Scientist: The target is a DUF3152 domain-containing protein from Streptomyces.

Target sequence: MAGGPTDFRVRLATPATVDKFCAEGGLDTGGKVNCSVNHNVMINLRRWVQAPEFYPKDVVGYRSLIINHEVGHFLGHGHVTCPGEGQPAPAMMQQIKGLLGCVPNVRPYDNDGRLLTGPSVP

Starting minibinder: MSEVAAMHIQIPKHIAKNKKLSKKIRKAAKRYVKKLKKAAKKGKSDDTVMELMLEMLSELMALKNQ

The predicted pose of the binder on its target:
Amino acid sequence: MAGGPTDFRVRLATPATVDKFCAEGGLDTGGKVNCSVNHNVMINLRRWVQAPEFYPKDVVGYRSLIINHEVGHFLGHGHVTCPGEGQPAPAMMQQIKGLLGCVPNVRPYDNDGRLLTGPSVP
Amino acid sequence: MSEVAAMHIQIPKHIAKNKKLSKKIRKAAKRYVKKLKKAAKKGKSDDTVMELMLEMLSELMALKNQ
């Protein structure tokens, strides 16, 4: 029943709505993070309006990271962690939880078209 | 073309070439490559580019679950 009221969606929602929806899928978003549960991508309005305090004040750049991260989920990529001190943080890294020595980065691919990635995390 | 638009055009280009994805998904991705290039040529805002990317993600997710 693709295309109906219960079909797959990308939505901007308030932090409270994101937390409520994602908790129904078993996720604790704490009012701070986006979530992707099954076939729904819930984008936290707080994150869309402002980057977290430790991230560069570049709202457009941070929005790019949000989108690129969720596209990564669509493609079947799991979360990764920082591949090394000073390296660009991969788009599939949950950068909002901290950069772990990586530098902020919103790009999913390097200049050669290779996916920027790192060690898998559960 | 802005760096934002250039970066975002890469995404549907990669999707369009990924033969592990269905033809419907690859064709939809090609449509968004055209829309994003057109928006970039017209000097559309970064907000417009982001809305196109959200629209694309929503359409691709719907197609994937058919």
């Amino acid at each position: 029943m693709a295309g109906g009221p219960t079909d797959f969606r990308v939505r901007l929602a308030t932090p409270a709505t994101v937390d409520k929806f994602c908790a129904e899928g078993g996720l604790d978003t704490g009012g701070k993070v986006n979530c992707s549960v099954n076939h729904n991508v819930m984008i936290n309005l707080r994150r869309w309006v402002q980057a977290p305090e430790f991230y560069p004040k570049d709202v457009v750049g941070y929005r790019s990271l949000i989108i690129n991260h969720e596209v990564g989920h669509f493609l079947g990529h799991g979360h990764v962690t920082c591949p090394g001190e000073g390296q660009p943080a991969p788009a599939m890294m949950q950068q909002i939880k901290g950069l772990l020595g990586c530098v902020p980065n919103v790009r999913p691919y390097d200049n050669d078209g290779r996916l920027l990635t790192g060690p898998s995390v559960p | 073309m802005s760096e934002v638009a250039a970066m975002h055009i890469q995404i549907p280009k990669h999707i369009a070439k990924n033969k592990k994805l269905s033809k419907k998904i690859r064709k939809a991705a090609k449509r968004y490559v055209k829309k994003l290039k057109k928006a970039a040529k017209k000097g559309k805002s970064d907000d417009t580019v982001m809305e196109l990317m959200l629209e694309m993600l929503s359409e691709l997710m719907a197609l994937k679950n058919q």

Colleague: All structures and binding effects here are predicted from modelled interfaces, not measured.

Scientist: What does L57I do in the binder's third helix?

Colleague: It is predicted to weaken binding. Leucine rests against the target's V10, E70, V71 and F74. Isoleucine keeps both valines and reaches I67, but loses E70 and F74. The two are equally large and similarly hydrophobic, so shape probably matters here.

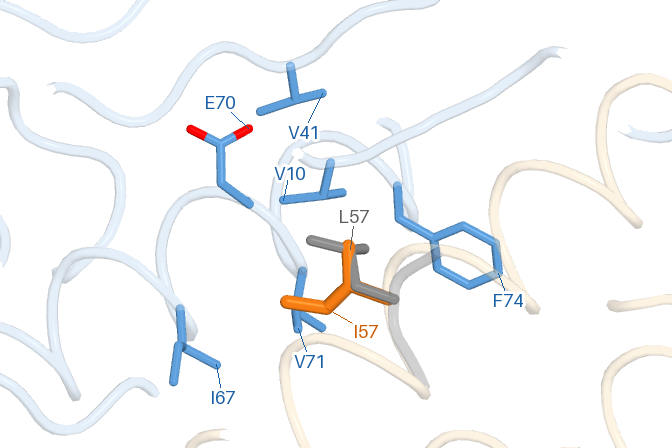
L57I near target V10, I67, E70, V71 and F74, with the old side chain gray, the new one orange and target residues blue. Dashes in these pictures mark polar contacts in a single prediction; the text follows the consensus of the predictions, so the two can differ.

Scientist: And M7E, in the first helix?

Colleague: Predicted binding is about the same. Methionine lies against V106 and R107 in a target loop. Glutamate gives up V106 but forms a salt bridge with R107, which may offset the lost hydrophobic contact. The starting design remains the running best.

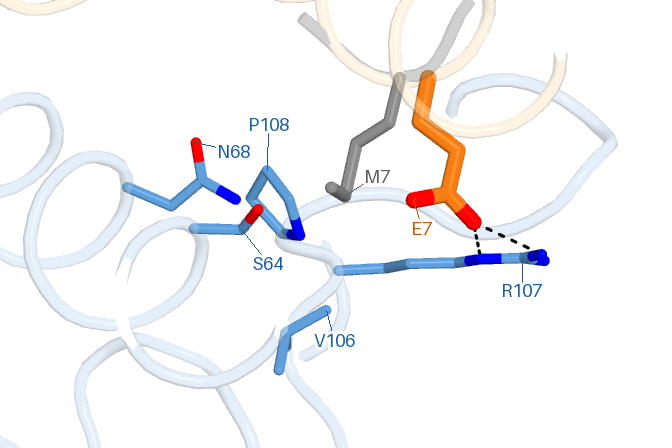
M7E beside target V106 and R107.

Scientist: What about H14M+K64M+N65E?

Colleague: That is a large predicted loss. Originally, binder H14 touches target Y109, binder K64 lies against target F74 and hydrogen-bonds to its backbone, and binder N65 meets target F8 and H39. Methionine cannot donate lysine's side-chain hydrogen bond, but the new design has no reliable placement on the target, and no single change can be blamed.

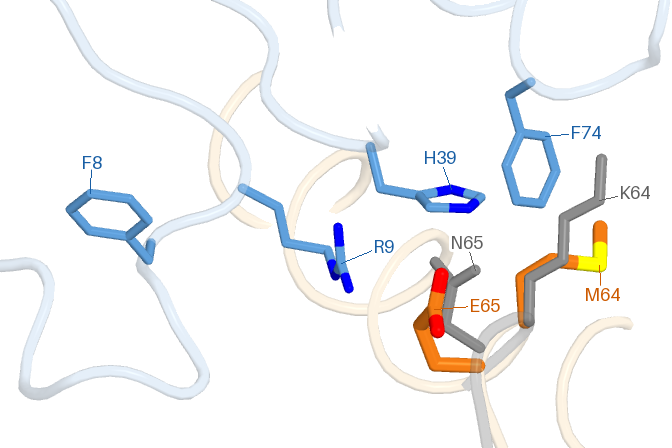
K64M and N65E near target F8, H39 and F74.

Scientist: How does H8F fare in the first helix?

Colleague: It is a better predicted binder and becomes the running best. Histidine touches target S64, while phenylalanine reaches I67 as well, plausibly covering that hydrophobic side chain with a nonpolar ring. Binder H14 also gains a hydrogen bond to the backbone of target G113. The gain comes despite losing the salt bridge between binder D47 and target R63.

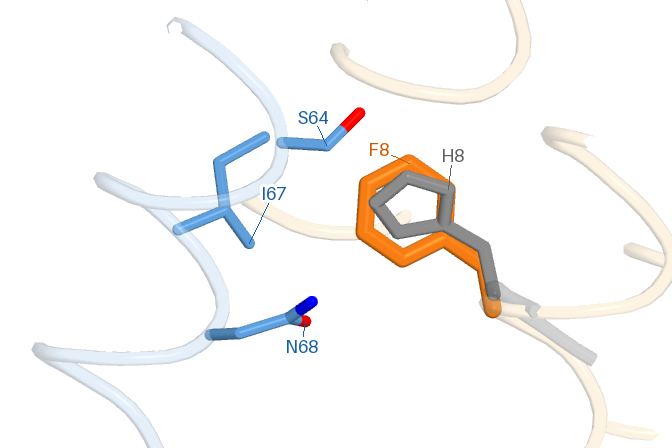
H8F beside target S64, I67 and N68.

Scientist: With H8F in place, what does M50Q do in the third helix?

Colleague: The prediction hardly moves, so methionine stays. It leans on target R63 and I67. Glutamine keeps I67 and hydrogen-bonds to target S64 and the backbone of V60. Those bonds may only repay the cost of taking an amide out of water.

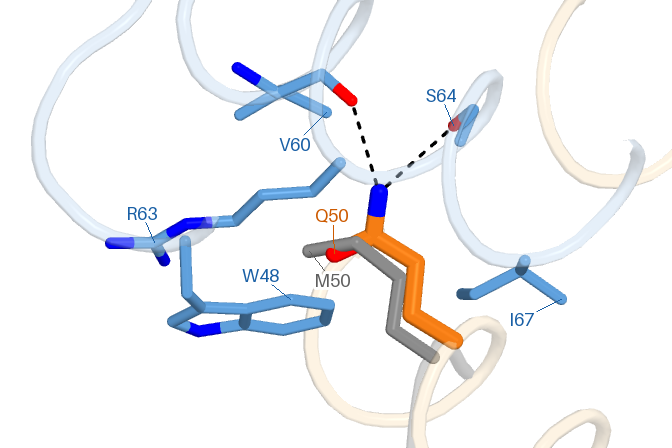
M50Q among target V60, R63, S64 and I67.

Scientist: And D46Y, earlier in that helix?

Colleague: It is expected to hurt badly. Both side chains touch target V60, so the ring finds no new partner. Elsewhere the D47 salt bridge returns, but binder H14 loses its bond to target G113, binder L57 leaves target F74, and binder S58 loses a hydrogen bond to the backbone of target F8. The change may disturb how the whole binder sits.

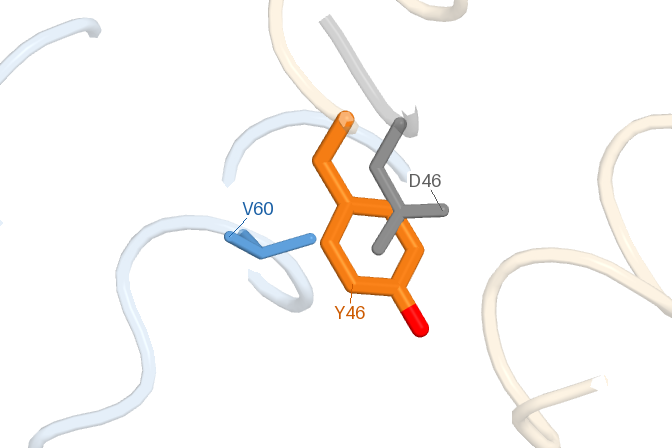
D46Y beside target V60.

Scientist: What happens with F8Y+D46R+L60M?

Colleague: The result is a much poorer predicted binder. In the running best, binder F8 covers target S64 and I67, binder D46 meets target V60, and binder L60 meets target F74. These changes add a hydroxyl, reverse a charge and introduce a more flexible chain. No dependable bound arrangement emerges, so their effects cannot be separated.

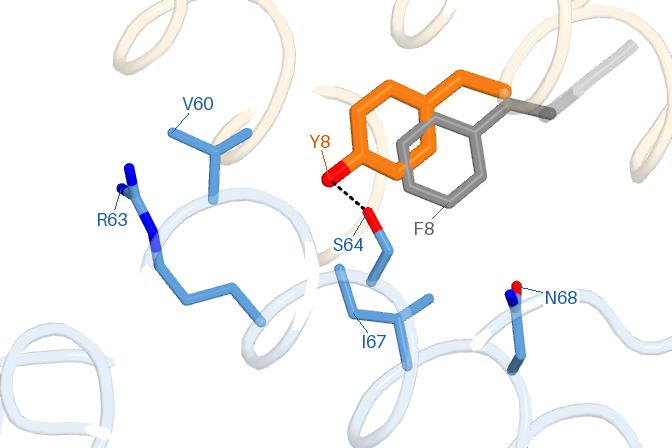
F8Y near target S64, I67 and N68.

Scientist: How about L57Y?

Colleague: It gives a predicted loss. Tyrosine keeps leucine's target partners, V10, E70, V71 and F74, and adds V41. However, binder M61 loses that same V41, and binder S58 loses target V10. The ring may crowd its neighbours. Together with the isoleucine result, this suggests leucine's shape fits the site particularly well.

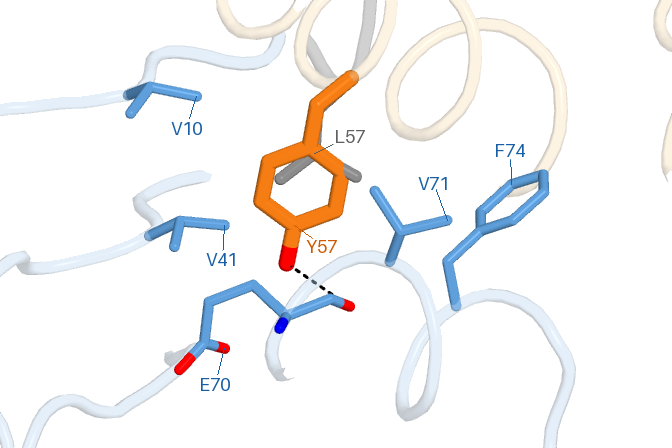
L57Y among target V10, V41, E70, V71 and F74.

Scientist: What does I11L do in the first helix?

Colleague: It is predicted to weaken binding sharply. In the running best, isoleucine touches target P108, whereas leucine also reaches N68, V71 and Y109. Meanwhile, binder S58 loses its contacts with target F8 and V10. Leucine branches farther from the backbone and may shift the binder, though the contacts don't explain so large a loss.

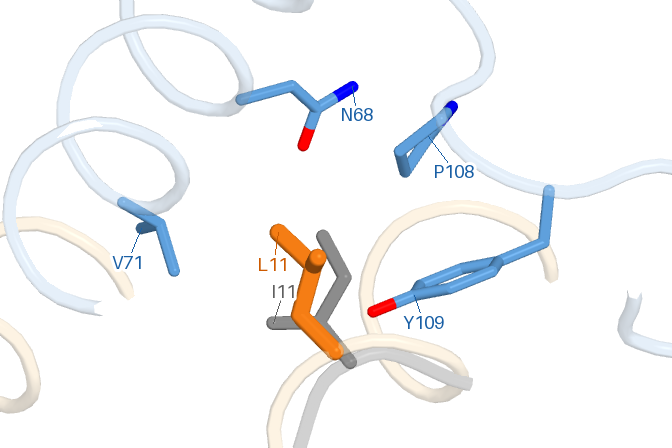
I11L among target N68, V71, P108 and Y109.

Scientist: And F8L+H14R+L54F?

Colleague: Together they make a large predicted loss. Binder L8 keeps target I67 but loses S64. Binder R14 retains histidine's contact with target Y109 and its bond to the G113 backbone. At binder position 54, in the third helix, phenylalanine trades leucine's contact with target I67 for V10, L12 and W48. Less coverage of the target helix could matter, but this design doesn't single out a cause.

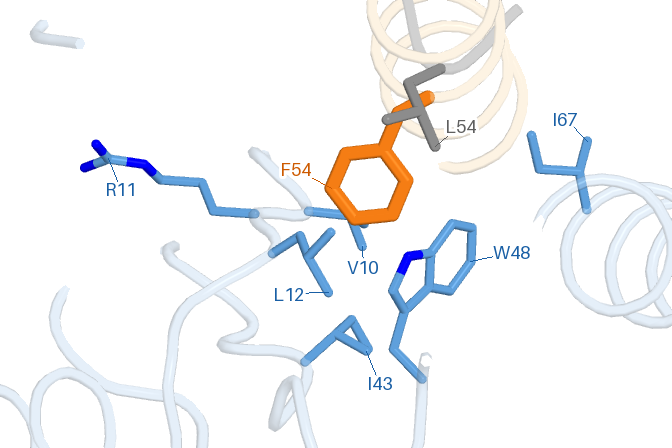
L54F near target V10, L12, W48 and I67.

Scientist: What about V4Y, near the binder's N-terminus?

Colleague: Predicted binding is essentially unchanged. Valine only grazes target V60 and S64. Tyrosine lies against those and G61, and hydrogen-bonds to target D58 and the G61 backbone. Binder S58 again loses target F8 and V10, which may cancel any benefit.

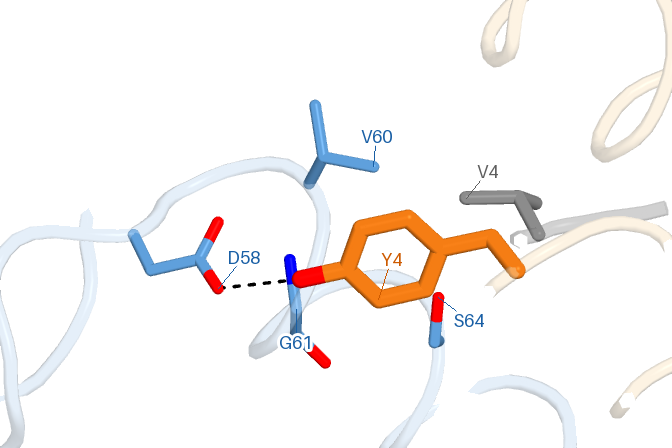
V4Y beside target D58, V60, G61 and S64.

Scientist: And A62V, toward the other end?

Colleague: It makes little predicted difference. Alanine just brushes target F8, and valine has no lasting target contact. Binder S58 and M61 lose target V10 and V41, respectively, at no evident cost. Position 62 appears peripheral.

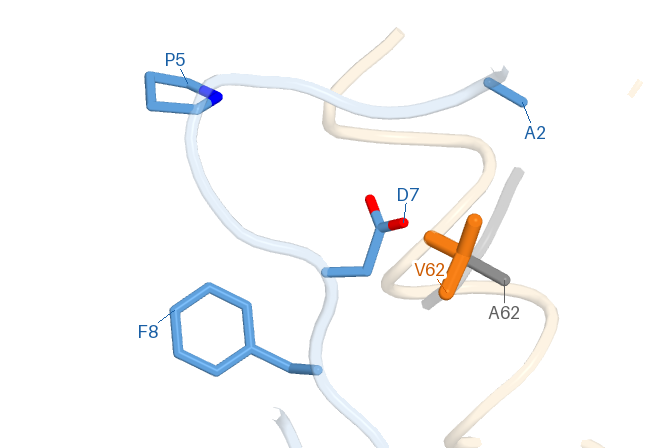
A62V near target P5, D7 and F8.

Scientist: Does L54I make a difference?

Colleague: It comes out about level in predicted binding. Isoleucine keeps leucine's contact with target I67 and adds W48, while binder S58 loses target F8 and V10. This hydrophobic patch seems to accept either shape. The H8F design is still the running best.

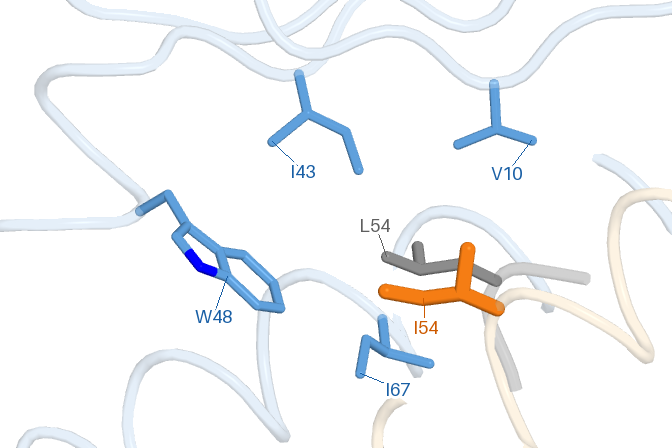
L54I near target I43, W48 and I67.

Scientist: What does H14R do alone?

Colleague: It is predicted to strengthen binding, and joins H8F in the running best. Like histidine, arginine touches target Y109 and G113 and hydrogen-bonds to the G113 backbone. Binder I11 moves from target P108 to Y109, and binder M7 loses target V106. Arginine's long, charged side chain may suit the aromatic ring and backbone carbonyl better, although unchanged partners leave that uncertain. The earlier loss with F8L+H14R+L54F therefore probably involves the other changes.

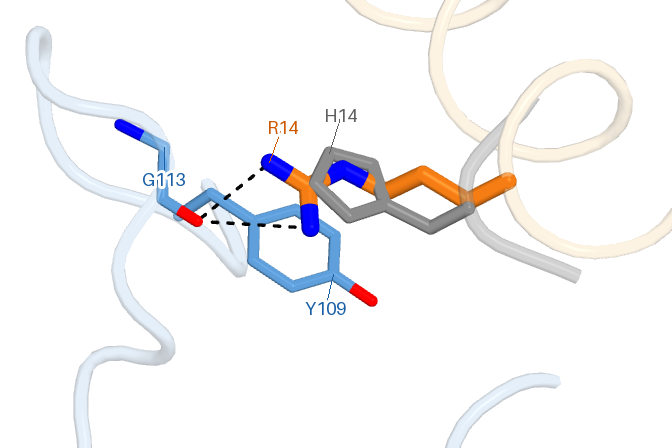
H14R beside target Y109 and G113.

Scientist: On that background, how does I11V+S58A+M61Q fare?

Colleague: It brings a predicted gain, and all three changes enter the running best. Binder V11 keeps target V71 but drops Y109. Where serine skimmed target V10, binder A58 meets V41. Binder Q61 only grazes target S36 and F74, whereas methionine lay against F8, V41 and F74.

The binder also shifts, bringing its M7 to target V106, its F8 to target N68 and its L54 to target I43. Smaller side chains and a more polar position 61 may let it settle differently, but this design alone cannot divide the credit.

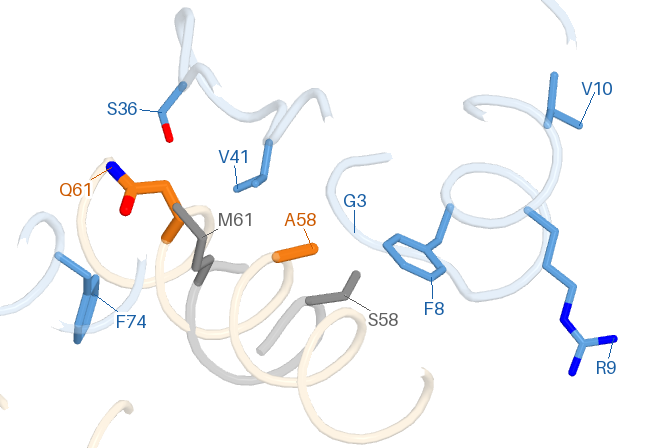
S58A and M61Q near target F8, V10, S36, V41 and F74.

Scientist: What if Q61M restores the methionine?

Colleague: That is expected to hurt substantially. Methionine trades glutamine's light touch on target S36 and F74 for contact with F8 and V41. The binder shifts again, its F8 leaving target N68 and its L54 leaving target I43. So glutamine matters alongside V11 and A58, perhaps because methionine draws the binder into a less favorable position. Q61 stays.

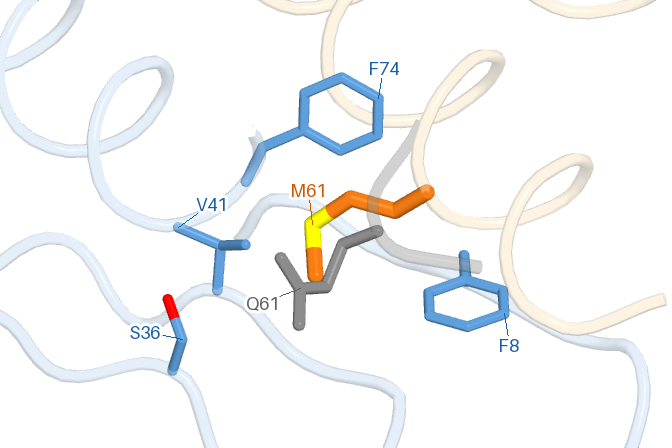
Q61M near target F8, S36, V41 and F74.

Scientist: And K27R+T48V+M50Q?

Colleague: There is no clear predicted gain or loss, so none is kept. Binder positions 27, in the second helix, and 48, in the third, make no persistent target contact before or after. Binder Q50 again exchanges methionine's contact with target R63 for hydrogen bonds to S64 and the V60 backbone, while keeping I67.

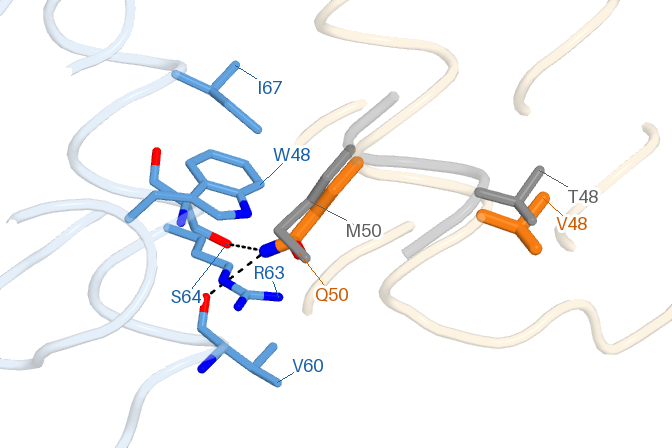
T48V and M50Q near target V60, R63, S64 and I67.

Scientist: Which design is best overall?

Colleague: The one carrying H8F+I11V+H14R+S58A+M61Q. It is a far better predicted binder than the start, with a confidently modelled interface.

Its sequence: MSEVAAMFIQVPKRIAKNKKLSKKIRKAAKRYVKKLKKAAKKGKSDDTVMELMLEMLAELQALKNQ

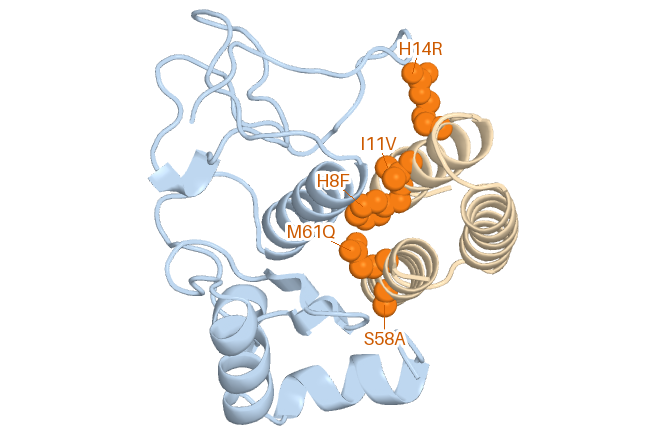
The final complex, with the target pale blue, the binder pale orange and side chains that differ from the start as orange spheres.

Scientist: What does this target want from a binder?

Colleague: The predictions favor hydrophobic coverage of the target's helical I67, V71 and F74. Binder F8, M50, M53 and L54 surround I67, binder V11 and L57 meet V71, and binder I25, L57 and L60 meet F74. Phenylalanine is preferred over histidine at 8, and leucine over isoleucine or tyrosine at 57. Position 54 tolerates isoleucine, and 50 tolerates glutamine.

Around that core, they favor arginine at binder position 14, against target Y109 and the G113 backbone. Glutamine is preferred at 61 when the small V11 and A58 accompany it. The best design also keeps binder K64 bonded to the backbone of target F74, though that position is never changed alone.

The predictions argue against leucine at 11, tyrosine at 46 or 57, and methionine at 61 in the final setting. Extra hydrogen bonds from binder positions 4 and 50, or a salt bridge from 7, bring no clear predicted benefit. An added contact is worth judging by what it does to the rest of the interface.